The target is FliW, a flagellar assembly factor from Bacillota: MLKIKTKYFGQIEIDENKIITFVSGIVGFESLKKFILIDHPGNEQIKWLQSVEEPNFALPLVDPLLFFPDYSPTVSKEYISPLKIQSLADAVVLCVLTVPQDLKVTVNLKAPIILNPIESLADQIIAENPEYKTKHPIKLLSDANEGR

The starting binder is a 126-residue nanobody: EVQLVESGGGLVQPGGSLRLSCAASGFTIGDAGMSWVRQAPGKGLEWIGRITDGGITNYNPSLKSLVTISRDNSKNTLYLQMNSLRAEDTATYYCARQVSKDTPDTVTINGRLDYWGQGTTVTVSS

This is the structural model for those sequences.
């Protein structure tokens, strides 16, 4: 077990075997290569991609199928082949959320995070689908009792 | 021609269980990814889960403790087992086939839902 500091979750113990290595890295933050997924307290739809190296860096992610059941990103073989995925049916796809102060949440369908869960390799890869944009509005159900 | 026919819907009491079936024809169900999607009255589509052609399942986390997706390749049939049903689970339930189009230089992940069944209605009511 490894102890890491995080801005939002304090010091946590993580299993070193669950560390995800980004091959090329996240756009704009390519020097950060090692990450862990942390479940968001109180909302099962959200996972945090927390840097093991930088305590202040974590990205909120969702499974895009929750909001877009037809989400089907087309990506270049050049960018996905380093992830060593044997069957694409086994790939995990997660998309970055943006939660601004006005709470108009959007999801980035254009640049999914693609993870090989067997090899623990991932990257952020640009989808070539023209309909996928960086800011697609969604509604999170973080408080299921609101308006019920 | 490809056809998907859902069945097994109906009226069920809260707390009850129900198994839905999706009979496929025109393709071999084990060679494709398959999804279950539902639509409550007056609501948008809600993804329930999927099974890949390799047999790997993936579920909506808000439903994962309540549902199980399986298939029987000898009957060319997809199943959705639902447990602990509540009134908010009242919806029309659809199965859909997932397909992808690859090119020499690209791959497609998940696949698009190209064929849908007609749906089967589940009503959870006292």
């Amino acid at each position: 077990m490894l102890k890491i500091k995080t801005k939002y979750f304090g010091q946590i113990e993580i299993d070193e075997n669950k560390i995800i290595t980004f091959v090329s890295g996240i756009v704009g933050f390519e020097s950060l290569k090692k990450f862990i997924l942390i479940d968001h307290p109180g909302n099962e739809q959200i996972k945090w991609l927390q840097s093991v190296e930088e305590p202040n860096f974590a990205l909120p992610l969702v499974d895009p199928l929750l909001f877009f059941p037809d989400y089907s990103p087309t990506v270049s073989k050049e960018y996905i082949s380093p992830l060593k995925i044997q069957s694409l049916a086994d790939a995990v796809v997660l998309c970055v959320l943006t939660v601004p102060q006005d709470l108009k949440v959007t999801v980035n369908l254009k640049a999914p995070i693609i993870l090989n869960p067997i090899e623990s390799l991932a990257d952020q890869i640009i989808a070539e689908n023209p309909e996928y944009k960086t800011k697609h509005p969604i509604k999170l159900l973080s408080d299921a009792n609101e308006g019920r | 021609e490809v056809q998907l026919v859902e069945s097994g819907g109906g009226l069920v009491q809260p707390g009850g269980s129900l198994r839905l079936s999706c009979a496929a024809s025109g393709f071999t169900i084990g060679d494709a990814g398959m999804s279950w999607v539902r639509q409550a009255p007056g609501k948008g589509l809600e993804w329930i889960g999927r099974i890949t052609d390799g047999g790997i399942t993936n579920y909506n986390p808000s439903l994962k403790s309540l549902v199980t997706i399986s298939r029987d390749n000898s009957k060319n049939t997809l199943y959705l087992q639902m447990n602990s049903l509540r009134a908010e689970d009242t919806a029309t339930y659809y199965c859909a086939r997932q397909v992808s189009k690859d090119t020499p230089d690209t791959v497609t992940i998940n696949g698009r839902l190209d064929y849908w069944g007609q749906g089967t209605t589940v009503t959870v009511s006292s």

The site centers on FliW's loop from P69 to P73 and the strand that follows it. The binder's CDR3 runs alongside, making backbone hydrogen bonds, while its V107 and I109 rest on a hydrophobic patch and its R112 pairs with two target carboxylates. Binder framework residue W47 covers target L65, L66 and P69. Residues are numbered sequentially along each chain, not by an antibody scheme. All structures and binding effects here come from a predictive model, and none is measured. Each step edits the template, meaning the best design so far.

Swapping in N58Y and D105E is predicted to leave the nanobody a weaker binder. In CDR2, Y58 gains a hydrogen bond to the backbone of target A89, and in CDR3, E105 keeps the backbone bond to target K77. However, binder I109 and G111 both lose their hydrogen bonds to target S72, which may outweigh the gain. The starting design remains the template.

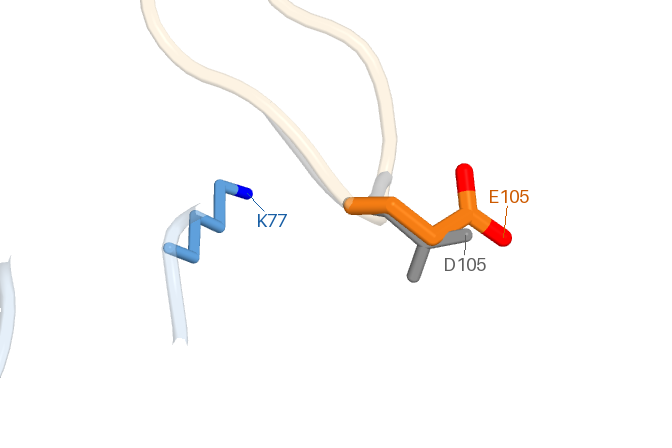
D105E beside target K77, with the old side chain gray, the new one orange and the target's residues blue. Throughout, dashed lines are the polar contacts of just the one model drawn; the text goes by what most predictions agree on, which may be fewer bonds.

By the model's reckoning, the D31Y and V107F variant is about as good a binder as the template. Position 31, in CDR1, has no lasting contact either way. F107 keeps valine's backbone bond to target V75 and its packing against K77, I80 and L88, suggesting room for a ring but little benefit from it. Neither edit is kept.

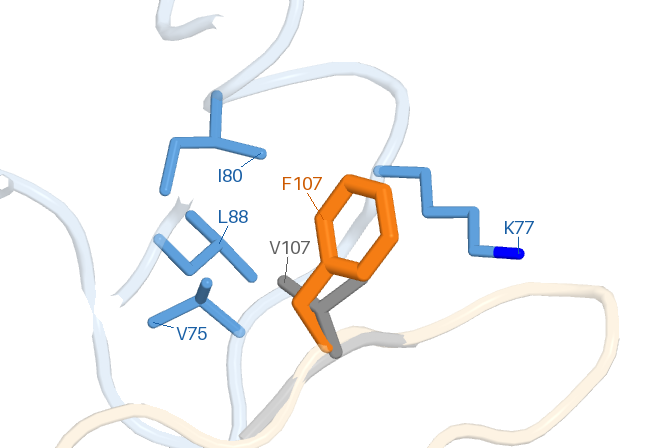
V107F among target V75, K77, I80 and L88.

Taken together, V107E and T108S appear in the prediction to disfavor binding strongly. The variant cannot be placed reliably, so its contacts are unknown. Glutamate would bring a charge to where valine meets target I80 and L88, a plausible cost, while serine could in principle retain threonine's hydrogen bond to target T74. The template stands.

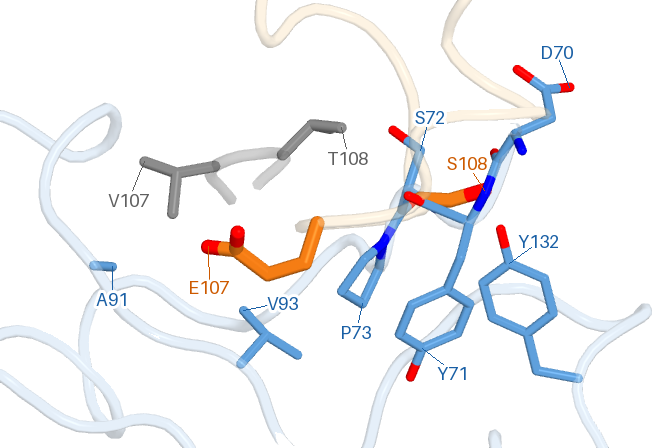
V107E and T108S laid onto the earlier design's pose, with target residues including S72, P73 and V93.

Introduced into the template, T103R and L113V produce a predicted loss in binding. In the template, the backbones of T103 and L113 bond to target K77 and D70 respectively, and the leucine lies against target P69. Valine might reach that proline less well, but no dependable pose emerges to show it. Both edits are dropped.

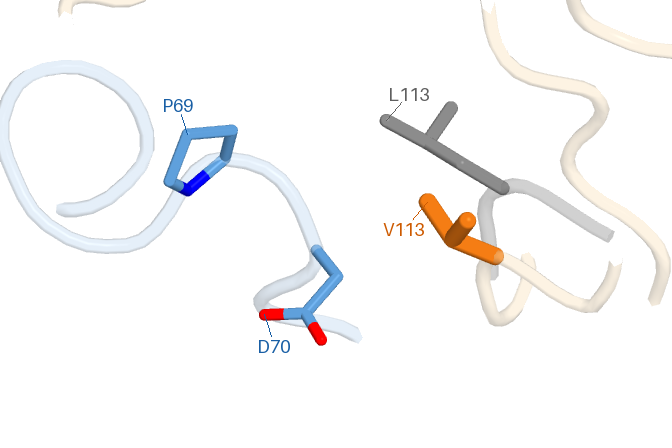
L113V beside target P69 and D70.

V107L with R112Q: a much worse binder in the model. Glutamine lacks the charge behind arginine's salt bridges to target D70 and E131, and leucine changes the shape presented to target I80 and L88. With the variant's placement uncertain, either could be responsible, and neither is kept.

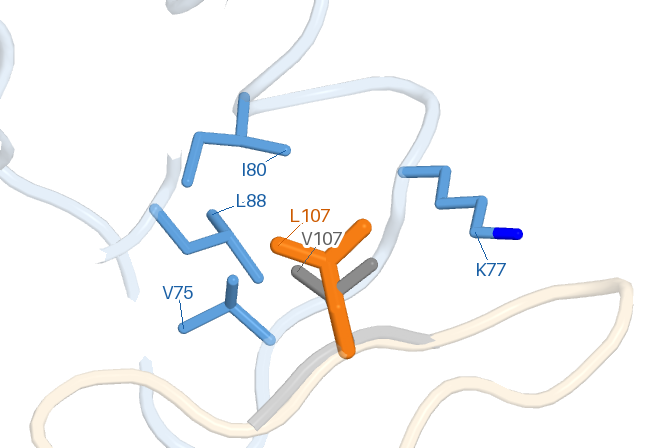
V107L with target V75, K77, I80 and L88.

Swapping in I109V and R112Y is expected to weaken binding. The smaller V109 keeps the backbone bond to target P73 but gives up isoleucine's packing against P73, V93 and I114. Y112 leans on target S72 instead of pairing with D70 and E131. The hydrogen bonds from binder positions 109 and 111 to S72 also disappear. Both packing and polar contacts suffer, and the template is unchanged.

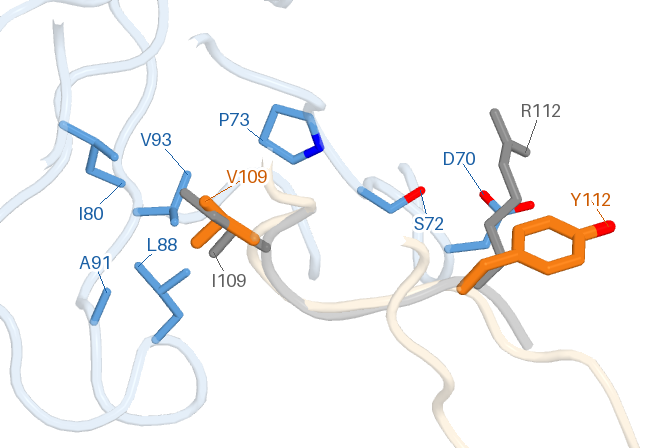
I109V and R112Y with target residues including D70, S72, P73 and V93.

By the model's reckoning, the I109P and R112P variant binds far more weakly than the template. Its bound arrangement is unresolved. Proline has no amide hydrogen and restricts the backbone, which probably suits neither a loop held by backbone bonds to target S72 and P73 nor a position that supplied positive charge. The pair is discarded.

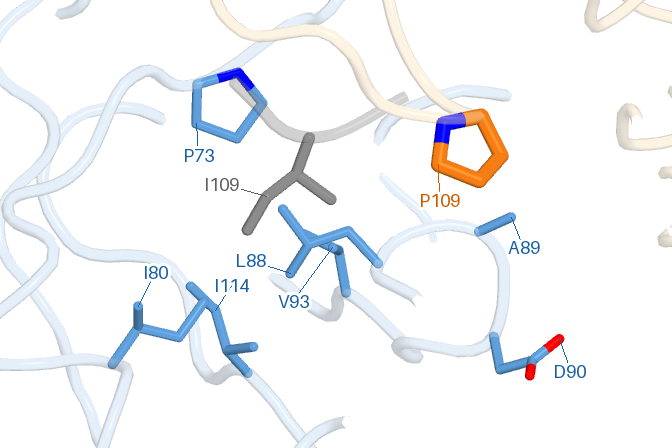
I109P laid onto the earlier design's pose, near target P73, I80, L88, V93 and I114.

Taken as a pair, D31S and I109L appear to favor binding in the model. L109 preserves the bonds to target S72 and P73 and the packing against P73, V93 and I114, and also reaches I80 and L88. Leucine branches farther from the backbone than isoleucine and may fit this patch more fully. Position 31 still has no steady contact, making I109L the likelier cause, though this step does not isolate it. Both edits enter the template.

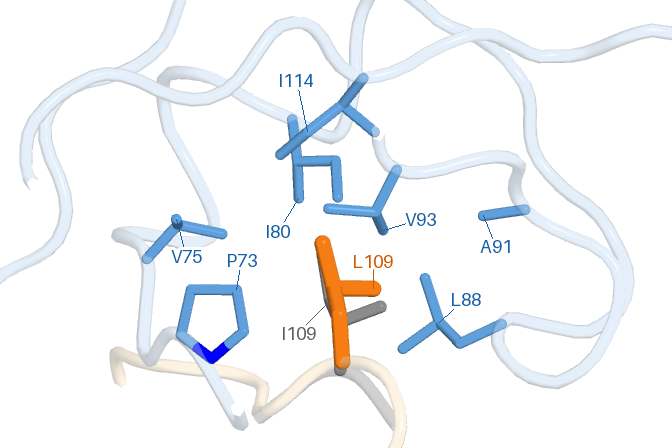
I109L among target P73, V75, I80, L88, A91, V93 and I114.

Introduced into this template, D105F and R112P produce a large loss in computed binding. F105 retains the backbone bond to target K77, but P112 trades the salt bridges to target D70 and E131 for contact with S72. Binder L109 and G111 lose their bonds to S72, and binder L113 leaves target P69, suggesting a disturbance that spreads along the loop. Neither edit goes forward.

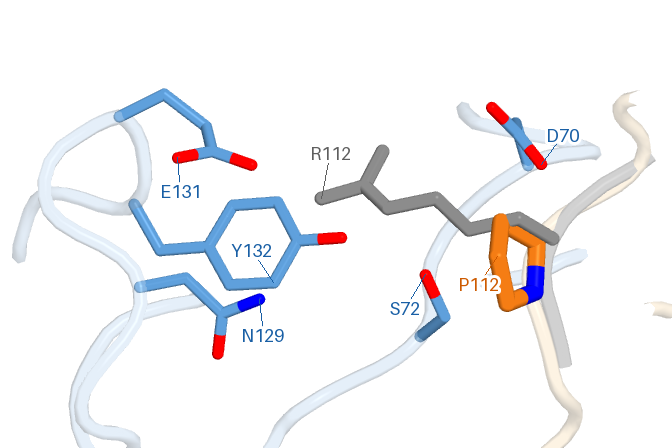
R112P with target D70, S72, N129, E131 and Y132.

P104D with N110E: a far worse predicted binder. In the template, P104 makes a backbone bond to target K77, while N110 touches target L65 and bonds to the backbone of Y71. A longer, charged glutamate may fit poorly there, but the model offers no trustworthy pose to check. The template stays.

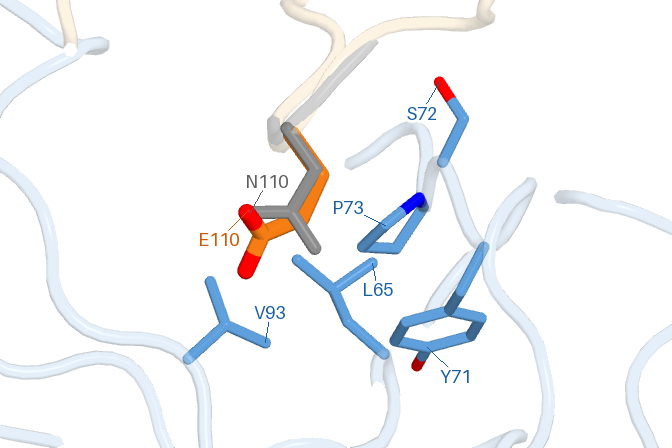
N110E near target L65, Y71, S72, P73 and V93.

Swapping in T106V and T108S is predicted to make a stronger binder. V106 lies against target T74 and V75 as threonine did, with a methyl in place of the hydroxyl. S108 keeps the hydrogen bond to target T74 but no longer rests on S72. Nearby, binder D102 gains a salt bridge to target K77 as binder P104 loses its bond to that lysine. The gain may come from this small rearrangement and cannot be assigned to either edit. Both are carried forward.

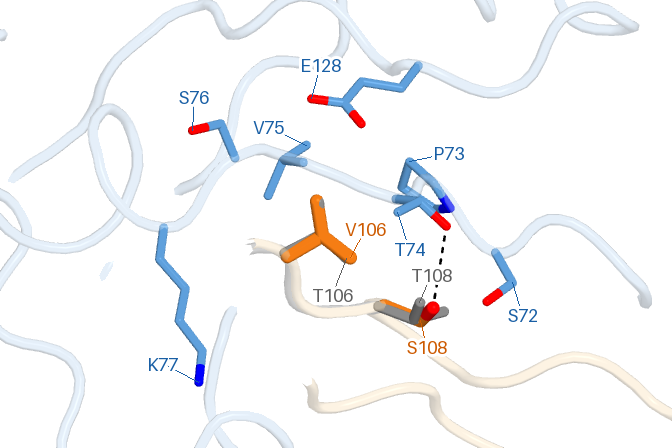
T106V and T108S with target S72 through K77 and E128.

By the model's reckoning, the V107I and N110G variant is a much weaker binder than the template. No reliable pose results. Glycine removes the side chain that sits against target L65 and V93 and may loosen the loop, while isoleucine adds bulk near target I80 and L88. Since phenylalanine appears tolerated at 107, suspicion falls more on N110G. Both edits are set aside.

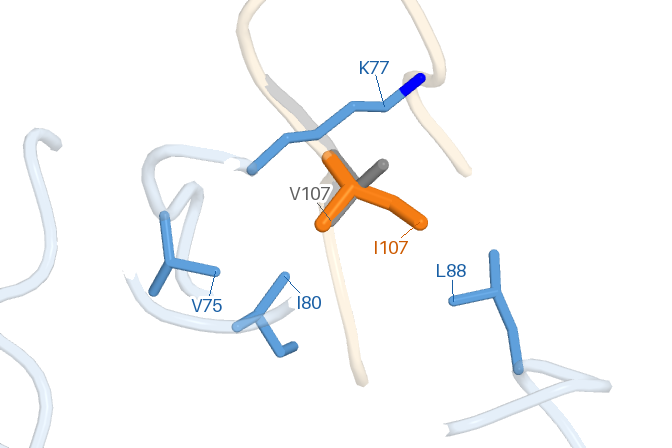
V107I beside target V75, K77, I80 and L88.

Taken together, N58R and V99N appear to favor binding in the prediction. Where N58 has no steady partner, the longer, positively charged R58 forms a salt bridge with target D63. Position 99 makes no lasting contact before or after, and binder R112 stops touching target S72. The new charge pair is the simplest explanation, although an indirect effect of V99N is possible. Both edits join the template.

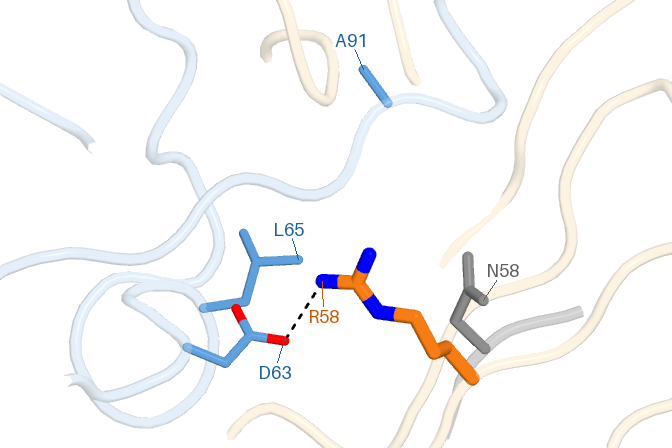
N58R with target D63, L65 and A91.

Introduced into that template, L109I and N110R produce a steep loss in modelled binding. I109 keeps its backbone bonds and picks up target V75 but loses I80 and V93. R110 still touches target L65 but lacks asparagine's contact with V93 and its bond to the Y71 backbone. The salt bridge from binder D102 to target K77 also goes. New hydrogen bonds from CDR2 to target A89 and D90 apparently cannot compensate, and the edits are dropped.

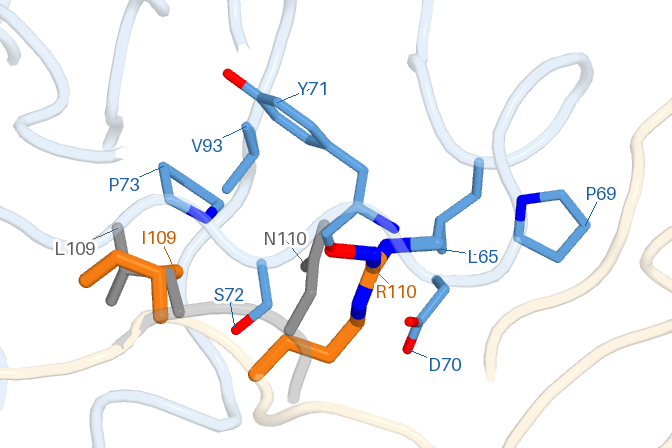
L109I and N110R with target L65, P69 through P73, and V93.

P104D with V106M: a worse binder, as computed. Methionine extends valine's contacts to target S76 and E128, and D104 makes a backbone bond to target K77, which proline only grazes. Yet the salt bridges from binder R58 to target D63 and from binder D102 to target K77 both vanish, so the local gains may come at a greater cost elsewhere. The template is retained.

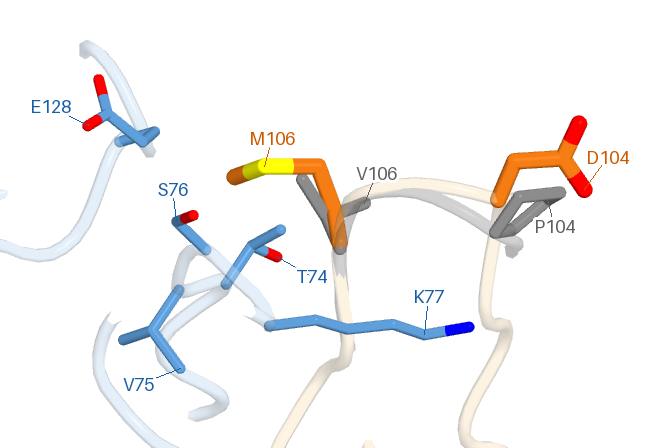
V106M and P104D with target T74 through K77 and E128.

The best design overall carries D31S, N58R, V99N, T106V, T108S and I109L, and is predicted to bind far better than the start, with a confidently modelled interface. Its sequence is: EVQLVESGGGLVQPGGSLRLSCAASGFTIGSAGMSWVRQAPGKGLEWIGRITDGGITRYNPSLKSLVTISRDNSKNTLYLQMNSLRAEDTATYYCARQNSKDTPDVVSLNGRLDYWGQGTTVTVSS

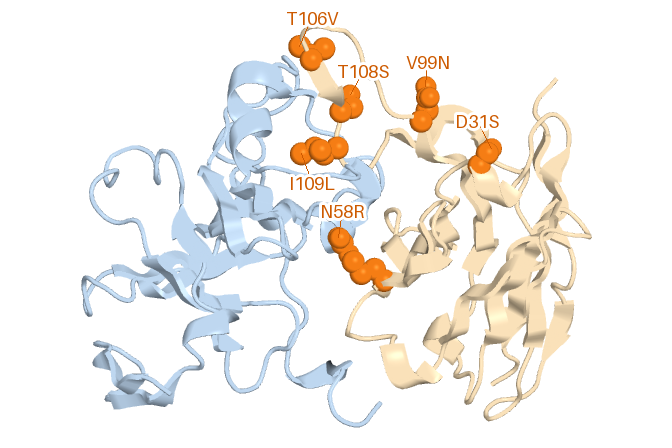
The final complex, with FliW pale blue, the binder pale orange and the side chains that differ from the start as orange spheres.

The predictions favor a binder whose CDR3 backbone bonds along FliW from D70 to K77, supported by framework W47 against target L65, L66 and P69. At binder position 109 they prefer leucine, spanning target P73, I80, L88, V93 and I114. Position 107 suits a hydrophobic side chain, with valine sufficient, and valine at 106 works alongside a small hydroxyl at 108 facing target T74. Asparagine at 110 combines packing with a bond to the target backbone. Around this core, the favored designs match charges: binder R112 with target D70 and E131, binder R58 with target D63, and binder D102 with target K77.

The predictions argue against replacing binder N110 or R112, shrinking position 109, putting proline at 109 or 112, and placing an acid at 104 or 107. They also disfavor extra contacts that come at the expense of the salt bridges or the bonds to target S72. Because every step changes two residues, each of these single-position preferences remains an inference.